# Designing a minibinder against an OsmC family peroxiredoxin

Target, an OsmC family peroxiredoxin from Tissierellaceae: MLKEVEVVGNLIGNTAYKMNIDGHDIIIDTSVENGGNDLGPRPKALMLASLIGCTGIDVKMILDKMKVKIDDIQIKVRATATEEHPKVYTSFHVIYEFKGTDLDIRKIEKAVKLSQEKYCGVTAMLRMIGPVTHEIVIRNI

Starting binder: GEYEFEAEIARLVLSEDLSPEEREEQIEMARELAEELTDDGEEEISPEAVVELARYFRNDDAV

Computed backbone of the complex, before any changes:
């Protein structure tokens, strides 16, 4: 049986919307040149931010429990989009960069694989749109 | 060994306030995680850590 989830947004001015999600306020707006006030990010980019957050938290939780010491994690998502309107994302590429000393690459690969193949709900949802691929970059310091 | 690791997973999950269905799901997820994270024959993760990960992934609010 499916569970229902609700998020409520309120117009708080010209074109800006405010949502409270899990007790945290998020503001979305459009650019000044498009008639907004730039009070928050553009909506579509938040799909990419959601992917970063979902997979990044999975990976960090797994690596912490496996006691893998990492000095920094950076995640980039690159998406392709259609040229015509409505402009939609058609593919997503996730770049995980790990910095540290004597990084355990095998455990890092396991954590990323588990997130991408099984536990990241955002990855699973976006794969209904198009391919979600990834690469891992190791930076020894 | 392996029997002790899996027995500890079951014991830890049984100590949580879960419904029978939730308990069965969490045990299965924990066993799968254990297989993925310890399949080299090395002790890379504790039973407690595996159960905590399973709880995190089972929880809809986590991701």
């Amino acid at each position: 049986m499916l569970k229902e989830v609700e998020v409520v947004g309120n117009l708080i001015g010209n074109t800006a919307y405010k949502m409270n999600i899990d007790g945290h306020d998020i503001i979305i707006d459009t650019s000044v040149e498009n008639g907004g006030n730039d009070l928050g990010p553009r909506p579509k980019a938040l799909m990419l931010a959601s992917l970063i957050g979902c997979t990044g938290i999975d990976v960090k939780m797994i690596l912490d429990k496996m006691k893998v010491k990492i000095d920094d994690i950076q995640i980039k998502v690159r998406a392709t989009a259609t040229e015509e309107h409505p402009k939609v994302y058609t593919s997503f590429h996730v770049i995980y960069e790990f910095k540290g000393t004597d990084l355990d690459i095998r455990k890092i690969e396991k954590a990323v694989k588990l997130s991408q193949e099984k536990y990241c709900g955002v990855t699973a949802m976006l794969r209904m749109i198009g391919p979600v691929t990834h690469e891992i970059v190791i930076r020894n310091i | 060994g392996e029997y002790e690791f899996e027995a500890e997973i079951a014991r830890l999950v049984l100590s949580e306030d879960l419904s029978p269905e939730e308990r069965e799901e969490q045990i299965e997820m924990a066993r799968e995680l254990a297989e993925e994270l310890t399949d080299d024959g090395e002790e890379e993760i504790s039973p407690e850590a595996v159960v905590e990960l399973a709880r995190y992934f089972r929880n809809d609010d986590a991701v």

All structures here, and all verdicts on whether an edit strengthens, weakens or preserves binding, are computed rather than measured.

## Round 1

What do D39T and E42I do? These binder loop residues form salt bridges, Asp39 with target Lys110 and Glu42 with target Arg106.

Result: Predicted affinity holds steady, and the starting binder remains the working design. Thr39 only grazes Lys110, while Ile42 lies against target Met66 and Lys107. New packing may offset the lost charge pairs.

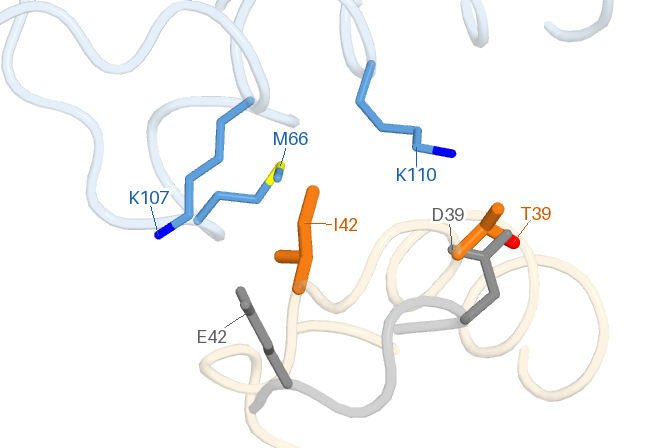
E42I and D39T near target Met66, Lys107 and Lys110, with the old binder overlaid on the new pose, old side chains gray, new ones orange and target residues blue. The close-ups each come from a single predicted structure, whose polar contacts are dashed; the discussion ignores those that don't recur across predictions.

## Round 2

How do E44D and V63R fare? Binder Glu44 rests on target Lys107, and the terminal Val63 on target Cys54.

Result: The pair is predicted to stabilize the complex and is kept. Asp44 adds a salt bridge to Lys107. Arg63 pairs with target Asp58, touches target Tyr119 and hydrogen-bonds to its backbone. Either new charge pair could explain the gain.

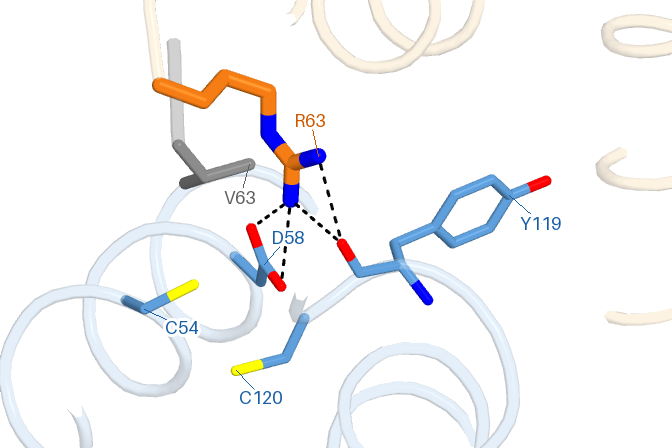
V63R beside target Cys54, Asp58, Tyr119 and Cys120.

## Round 3

Does S15A matter? Ser15, in the binder's first helix, has no lasting contact with the target.

Result: Predicted affinity is essentially unchanged, and the edit is not kept. Ala15 also stays off the interface, which probably explains the indifference.

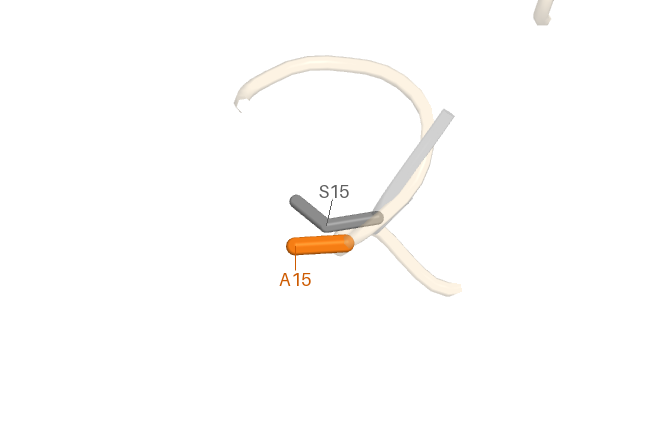
S15A, with no target residue close enough to draw.

## Round 4

What follows from E32D? Glu32, in the binder's second helix, forms a salt bridge with target Lys118.

Result: The modelled complex is about as stable as before, so the working design stands. Asp32 keeps the bridge, suggesting that the shorter acid can do the same job.

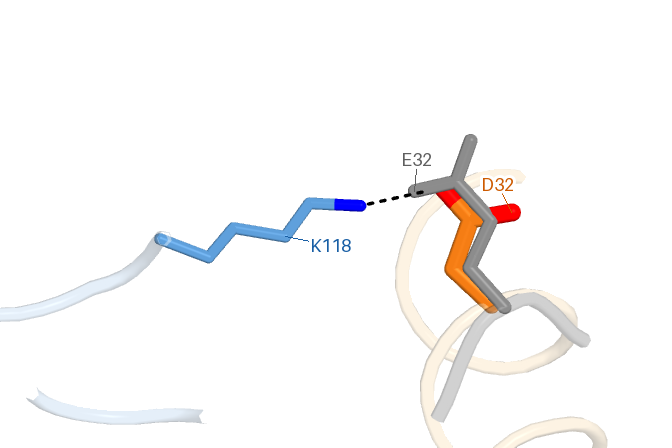
E32D beside target Lys118.

## Round 5

What happens with A49G and R63V? Ala49, in the binder's third helix, touches target Lys65, and Arg63 engages target Asp58 and Tyr119.

Result: Predicted affinity stays level, and neither edit is kept. Gly49 hardly reaches Lys65. Val63 settles on target Cys54 and Ile57, while binder Tyr56 regains contacts with target Ile57 and Asp58. These may compensate, so Arg63 does not look indispensable.

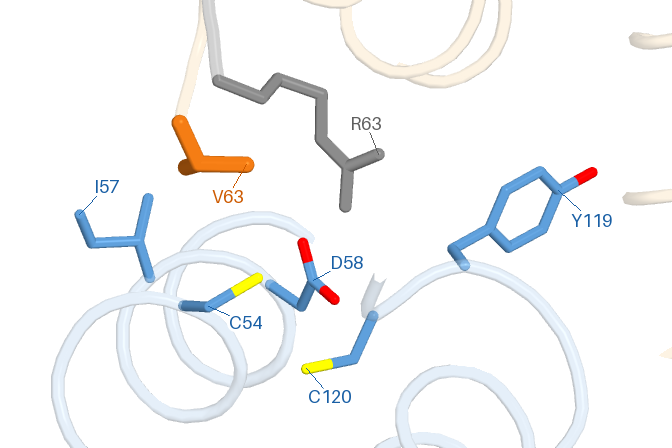
R63V among target Cys54, Ile57, Asp58, Tyr119 and Cys120.

## Round 6

How does the binder respond to E32D with E52R? Its Glu32 pairs with target Lys118, and Glu52, in the third helix, both lies against and pairs with target Lys65.

Result: Predicted affinity falls, and both edits are dropped. Asp32 now scarcely meets Lys118, and Arg52 touches Lys65 without a salt bridge. Since E32D alone was neutral, the charge reversal is the likelier cause.

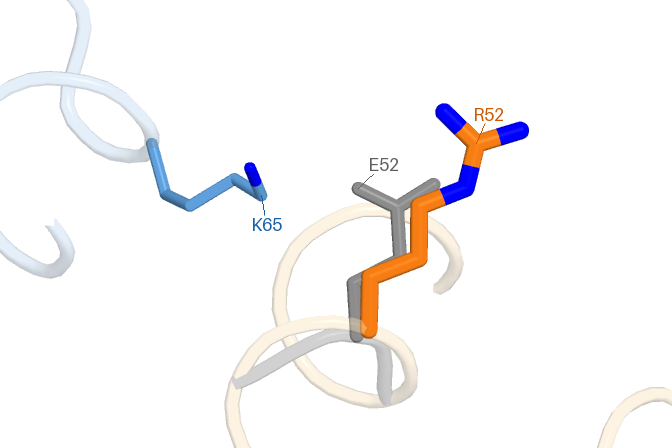
E52R beside target Lys65.

## Round 7

What does E52R do alone? It again replaces the binder's acidic partner for target Lys65.

Result: The edit is predicted to destabilize the complex and is discarded. Arg52 preserves the packing but not the salt bridge. The likely cost is that an attraction gives way to two neighbouring positive charges.

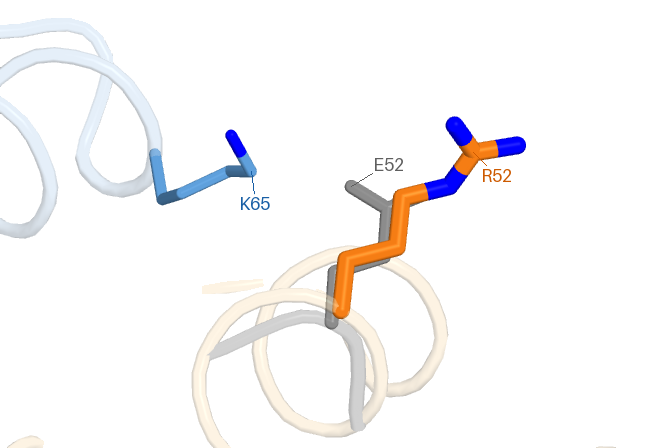
The single edit E52R beside target Lys65.

## Round 8

What comes of L33I with A49G? Leu33, in the binder's second helix, rests on target Tyr119, and Ala49 on target Lys65.

Result: Predicted affinity rises, and both edits enter the working design. Ile33 keeps the Tyr119 contact, while Gly49 largely leaves Lys65. Binder Leu37 and Asp44 both gain contacts with target Lys110, the latter a salt bridge. The binder may sit more snugly, though neither edit is tested alone.

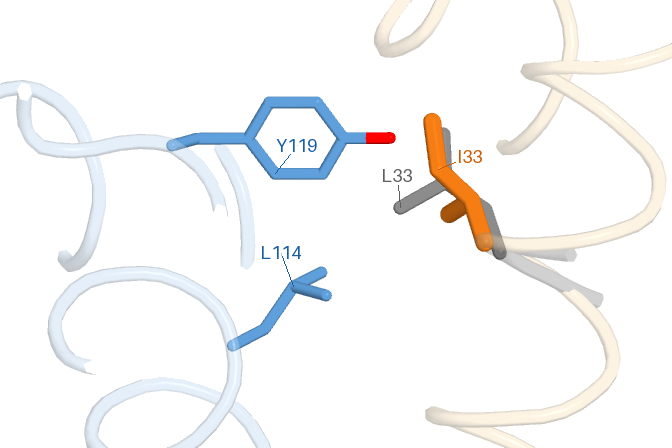
L33I near target Leu114 and Tyr119.

## Round 9

What is the effect of I33V and E52Q? Binder Ile33 lies on target Tyr119, and Glu52 pairs with target Lys65.

Result: The pair is predicted to destabilize the complex and is set aside. The smaller Val33 almost loses Tyr119, and neutral Gln52 offers Lys65 a hydrogen bond in place of a salt bridge. Either loss could be responsible.

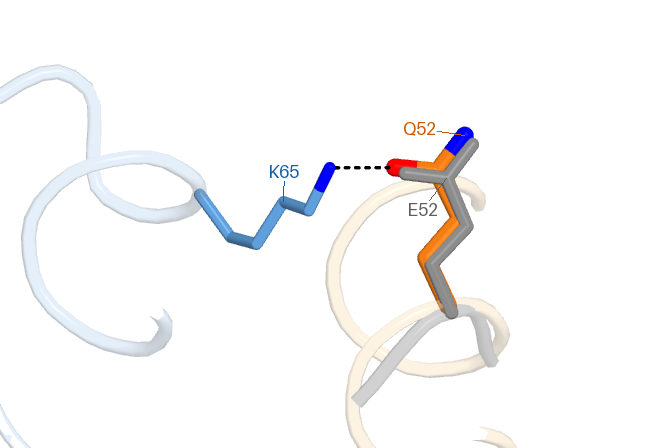
E52Q beside target Lys65.

## Round 10

How do E32S, D39G, E43N and L53E fare together? Binder Glu32 and Asp39 pair with target Lys118 and Lys110, and loop residue Glu43 has no regular partner. Leu53, in the third helix, sits against target Met61, Ile62 and Lys65.

Result: Predicted affinity falls sharply, and all four are dropped. The binder cannot be placed reliably, so its new contacts are unknown. A charge at position 53, facing largely nonpolar surface, is one plausible cause, as is the removal of two salt bridges.

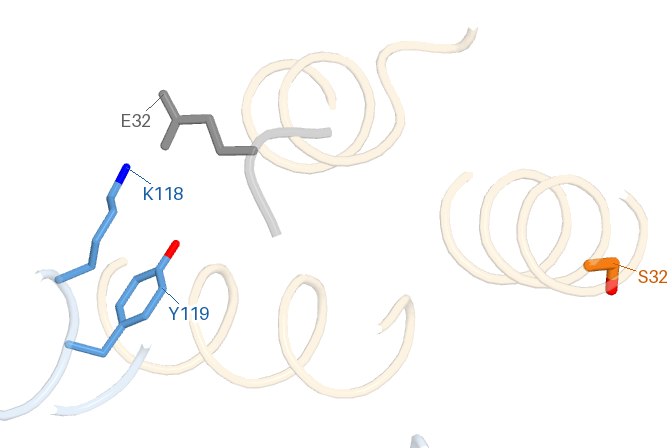
E32S near target Lys118 and Tyr119, with the variant overlaid on the earlier design's pose.

## Round 11

What about L53F with R63Y? Binder Leu53 contacts target Met61, Ile62 and Lys65, while Arg63 binds target Asp58 and Tyr119.

Result: The pair is predicted to destabilize the complex severely and is not kept. No trustworthy binding arrangement emerges. Because position 63 tolerated valine, suspicion falls on Phe53, whose ring may not fit where leucine does, but Tyr63 could contribute.

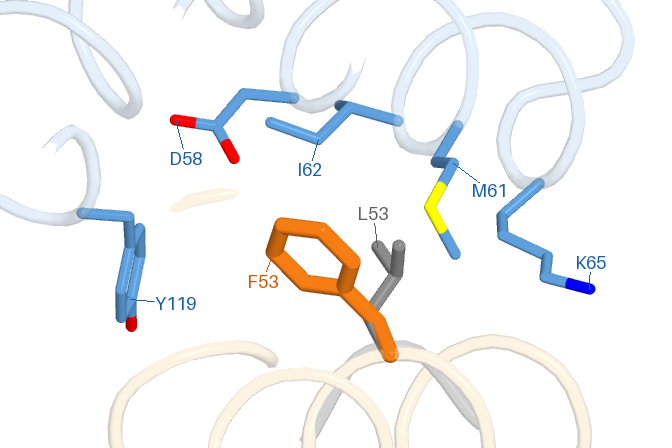
L53F among target Asp58, Met61, Ile62, Lys65 and Tyr119.

## Round 12

Does D61R change anything? Asp61, in the binder's tail, forms a salt bridge with target Lys3.

Result: Predicted affinity hardly moves, and the working design stands. Arg61 finds no consistent partner, so the Lys3 bridge appears to be worth little.

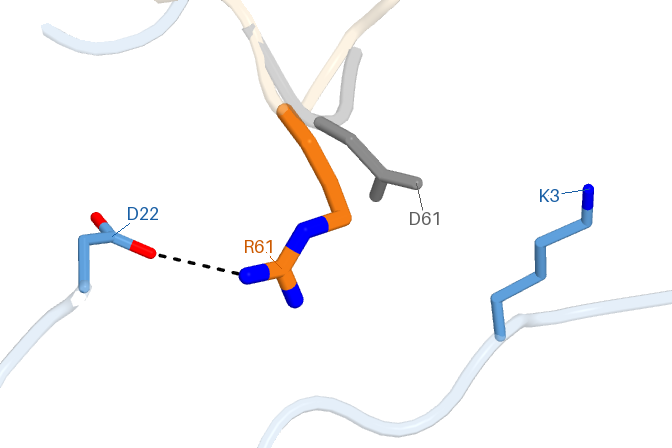
D61R near target Lys3 and Asp22.

## Round 13

What do I33F and L53T bring? Binder Ile33 touches target Tyr119, and Leu53 covers target Met61, Ile62 and Lys65.

Result: Predicted affinity drops steeply, and both are rejected. The binder's placement becomes uncertain. Phe33 may be too bulky, or Thr53 too small and polar. Every variant so far that replaces Leu53 has fared this badly, though always with other edits.

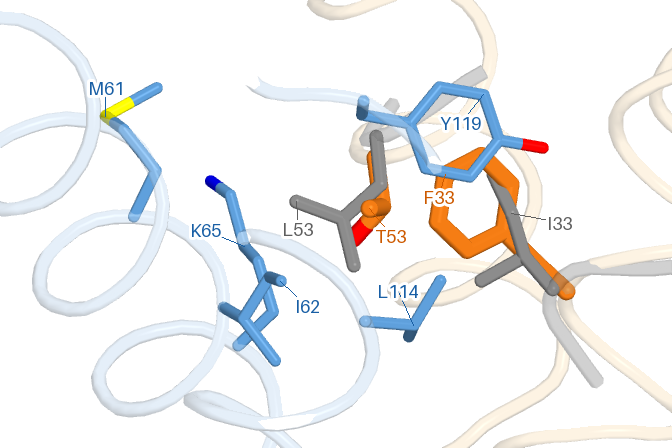
L53T and I33F near target Met61, Ile62, Lys65, Leu114 and Tyr119.

## Round 14

How do E32D, E36F, D39A and Y56F play out? Binder Glu32 and Asp39 pair with target Lys118 and Lys110. Glu36, in the second helix, touches target Leu114, and Tyr56, in the third, touches target Met61.

Result: The set is predicted to stabilize the complex and is carried forward. Phe36 spreads across target Lys113, Leu114, Glu117 and Lys118, and Phe56 reaches target Ile57 as well as Met61. Asp32 and Ala39 disengage, while binder Asp40 bridges to target Arg106 and Lys110. Broader nonpolar contact may drive the gain, since even charged side chains offer a ring their hydrocarbon stems.

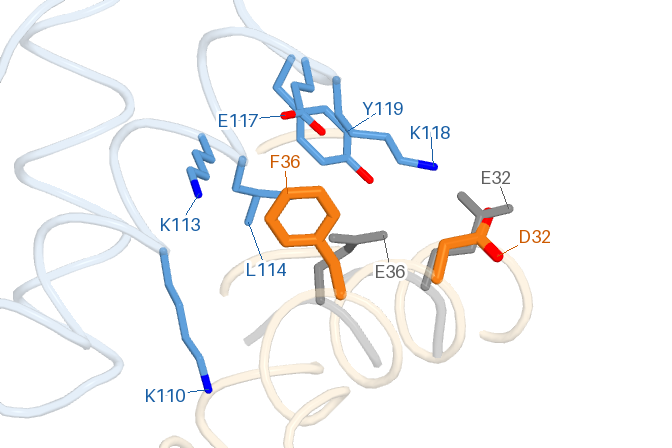
E36F and E32D near target Lys110, Lys113, Leu114, Glu117, Lys118 and Tyr119.

## Round 15

What results from Q26I, E52D and D61R? Binder Gln26, in the second helix, and Asp61 currently have no stable target contact, while Glu52 pairs with target Lys65.

Result: Predicted affinity rises, and all three are adopted. Asp52 retains the Lys65 bridge, Arg61 gains one with target Asp22, and Ile26 stays clear of the target. The new bridge may help, but D61R alone was neutral in an earlier design, so the credit is unresolved.

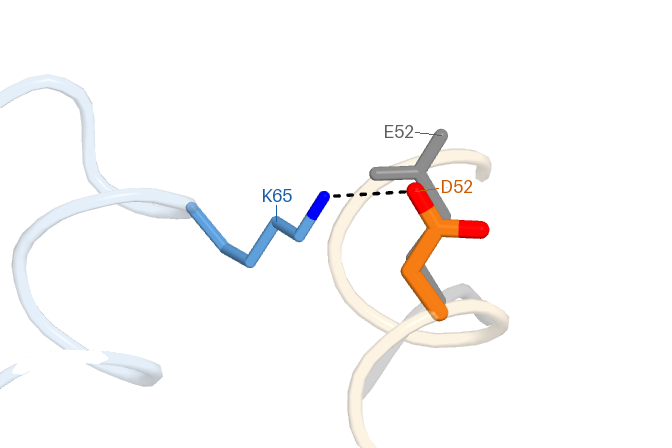
E52D beside target Lys65.

## Round 16

Does T38N make a difference? Thr38, in the binder's second helix, only brushes target Lys110.

Result: The edit is predicted to stabilize the complex and joins the working design. Asn38 makes no persistent target contact, so the contacts do not explain the gain.

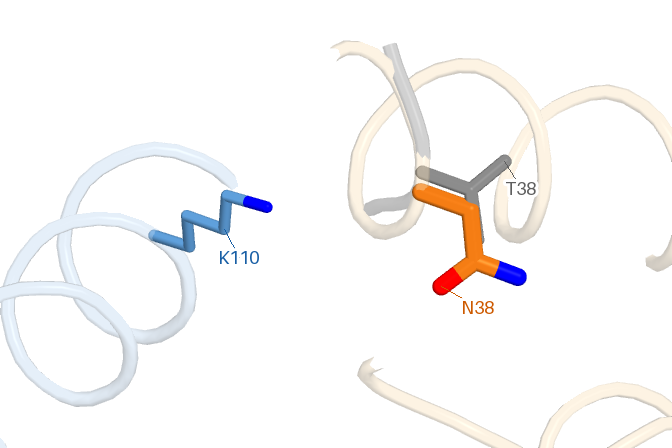
T38N near target Lys110.

## Round 17

What happens with L53I, R61N and R63E? Binder Leu53 sits on target Met61, Ile62 and Lys65, and Arg61 pairs with target Asp22. Arg63 engages target Cys54, Ile57, Asp58 and Tyr119.

Result: Predicted affinity falls, and the edits are dropped. Ile53 keeps leucine's partners, but Asn61 lets go and Glu63 merely skims target Val5. The tail's lost contacts are a likely cause, with Asp58 perhaps repelling Glu63, though Ile53 may also fit less well.

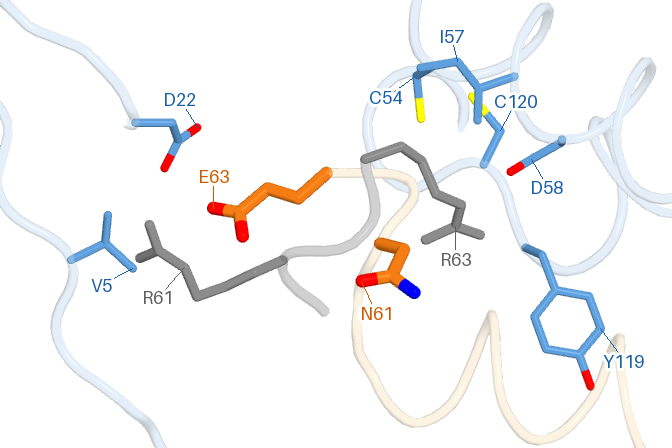
R63E and R61N near target Val5, Asp22, Cys54, Ile57, Asp58, Tyr119 and Cys120.

## Round 18

How do D40E, D52Q and F57I fare? Binder loop residue Asp40 pairs with target Arg106 and Lys110, and Asp52 with target Lys65. Phe57, in the third helix, contacts target Asp58, Ile62 and Tyr119.

Result: The trio is predicted to destabilize the complex greatly and is discarded. Glu40 loses its salt bridges despite keeping its charge, Gln52 trades its bridge for a hydrogen bond, and Ile57 in the binder reaches only Tyr119. These losses probably add up.

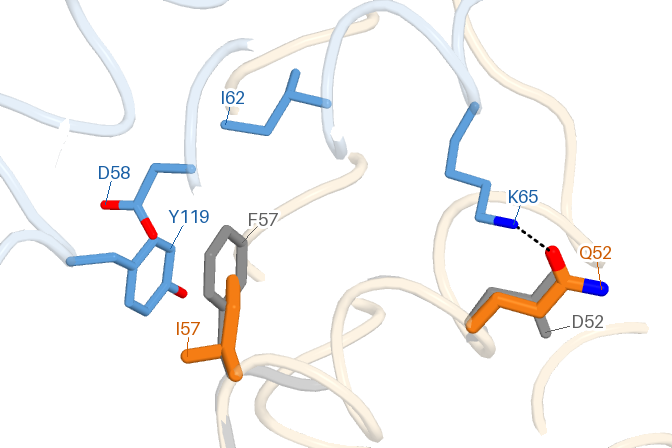
F57I and D52Q near target Asp58, Ile62, Lys65 and Tyr119.

## Round 19

What do I33L and F57V do? Binder Ile33 touches target Tyr119, and Phe57 spans target Asp58, Ile62 and Tyr119.

Result: Predicted affinity falls a long way, and neither is kept. Leu33 contacts target Leu114 and Tyr119, but Val57 retains only Tyr119. Leucine served at position 33 in earlier designs, so the missing ring is the likelier cause. Like isoleucine, valine seems too small to span this site.

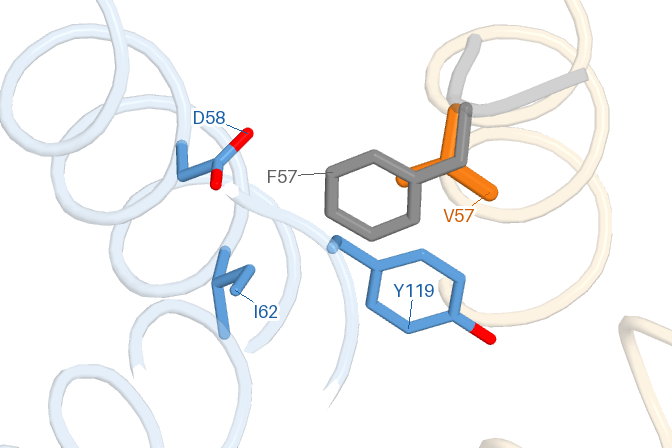
F57V near target Asp58, Ile62 and Tyr119.

## The final design and what the target wants

The best design is the one reached in round 16: GEYEFEAEIARLVLSEDLSPEEREEIIEMARDIAEFLNADGEEDISPEGVVDLARFFRNDRAR

It carries Q26I, E32D, L33I, E36F, T38N, D39A, E44D, A49G, E52D, Y56F, D61R and V63R. Its predicted affinity is far above the starting binder's, and its interface is modelled with confidence.

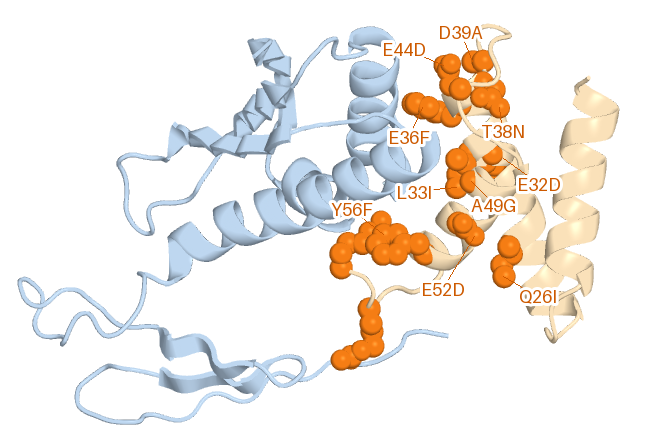
The final complex, with the target pale blue, the binder pale orange and side chains that differ from the start as orange spheres.

The predictions favor a nonpolar core on the binder's second and third helices. Leu53 covers target Met61, Ile62 and Lys65, Phe57 spans target Asp58, Ile62 and Tyr119, and Phe56 lies on target Ile57 and Met61. Binder Met29 and a medium-sized aliphatic residue at 33 meet target Tyr119, while Phe36 and Leu37 cover the area around target Leu114.

Around that core, they favor complementary charges: a binder acid at 52 for target Lys65, and aspartates at 40 and 44 for target Arg106 and Lys110. Tail arginines at 61 and 63 suit target Asp22 and Asp58, though they seem less essential, and the acids at binder positions 32 and 39 appear dispensable.

The predictions argue against a positive charge at binder position 52, the one loss traced to a single edit. On evidence from combined edits, they also disfavor neutralizing 52, shrinking Phe57, replacing Leu53 with a polar or aromatic residue, putting valine or phenylalanine at 33, lengthening Asp40, and placing an acid at 63.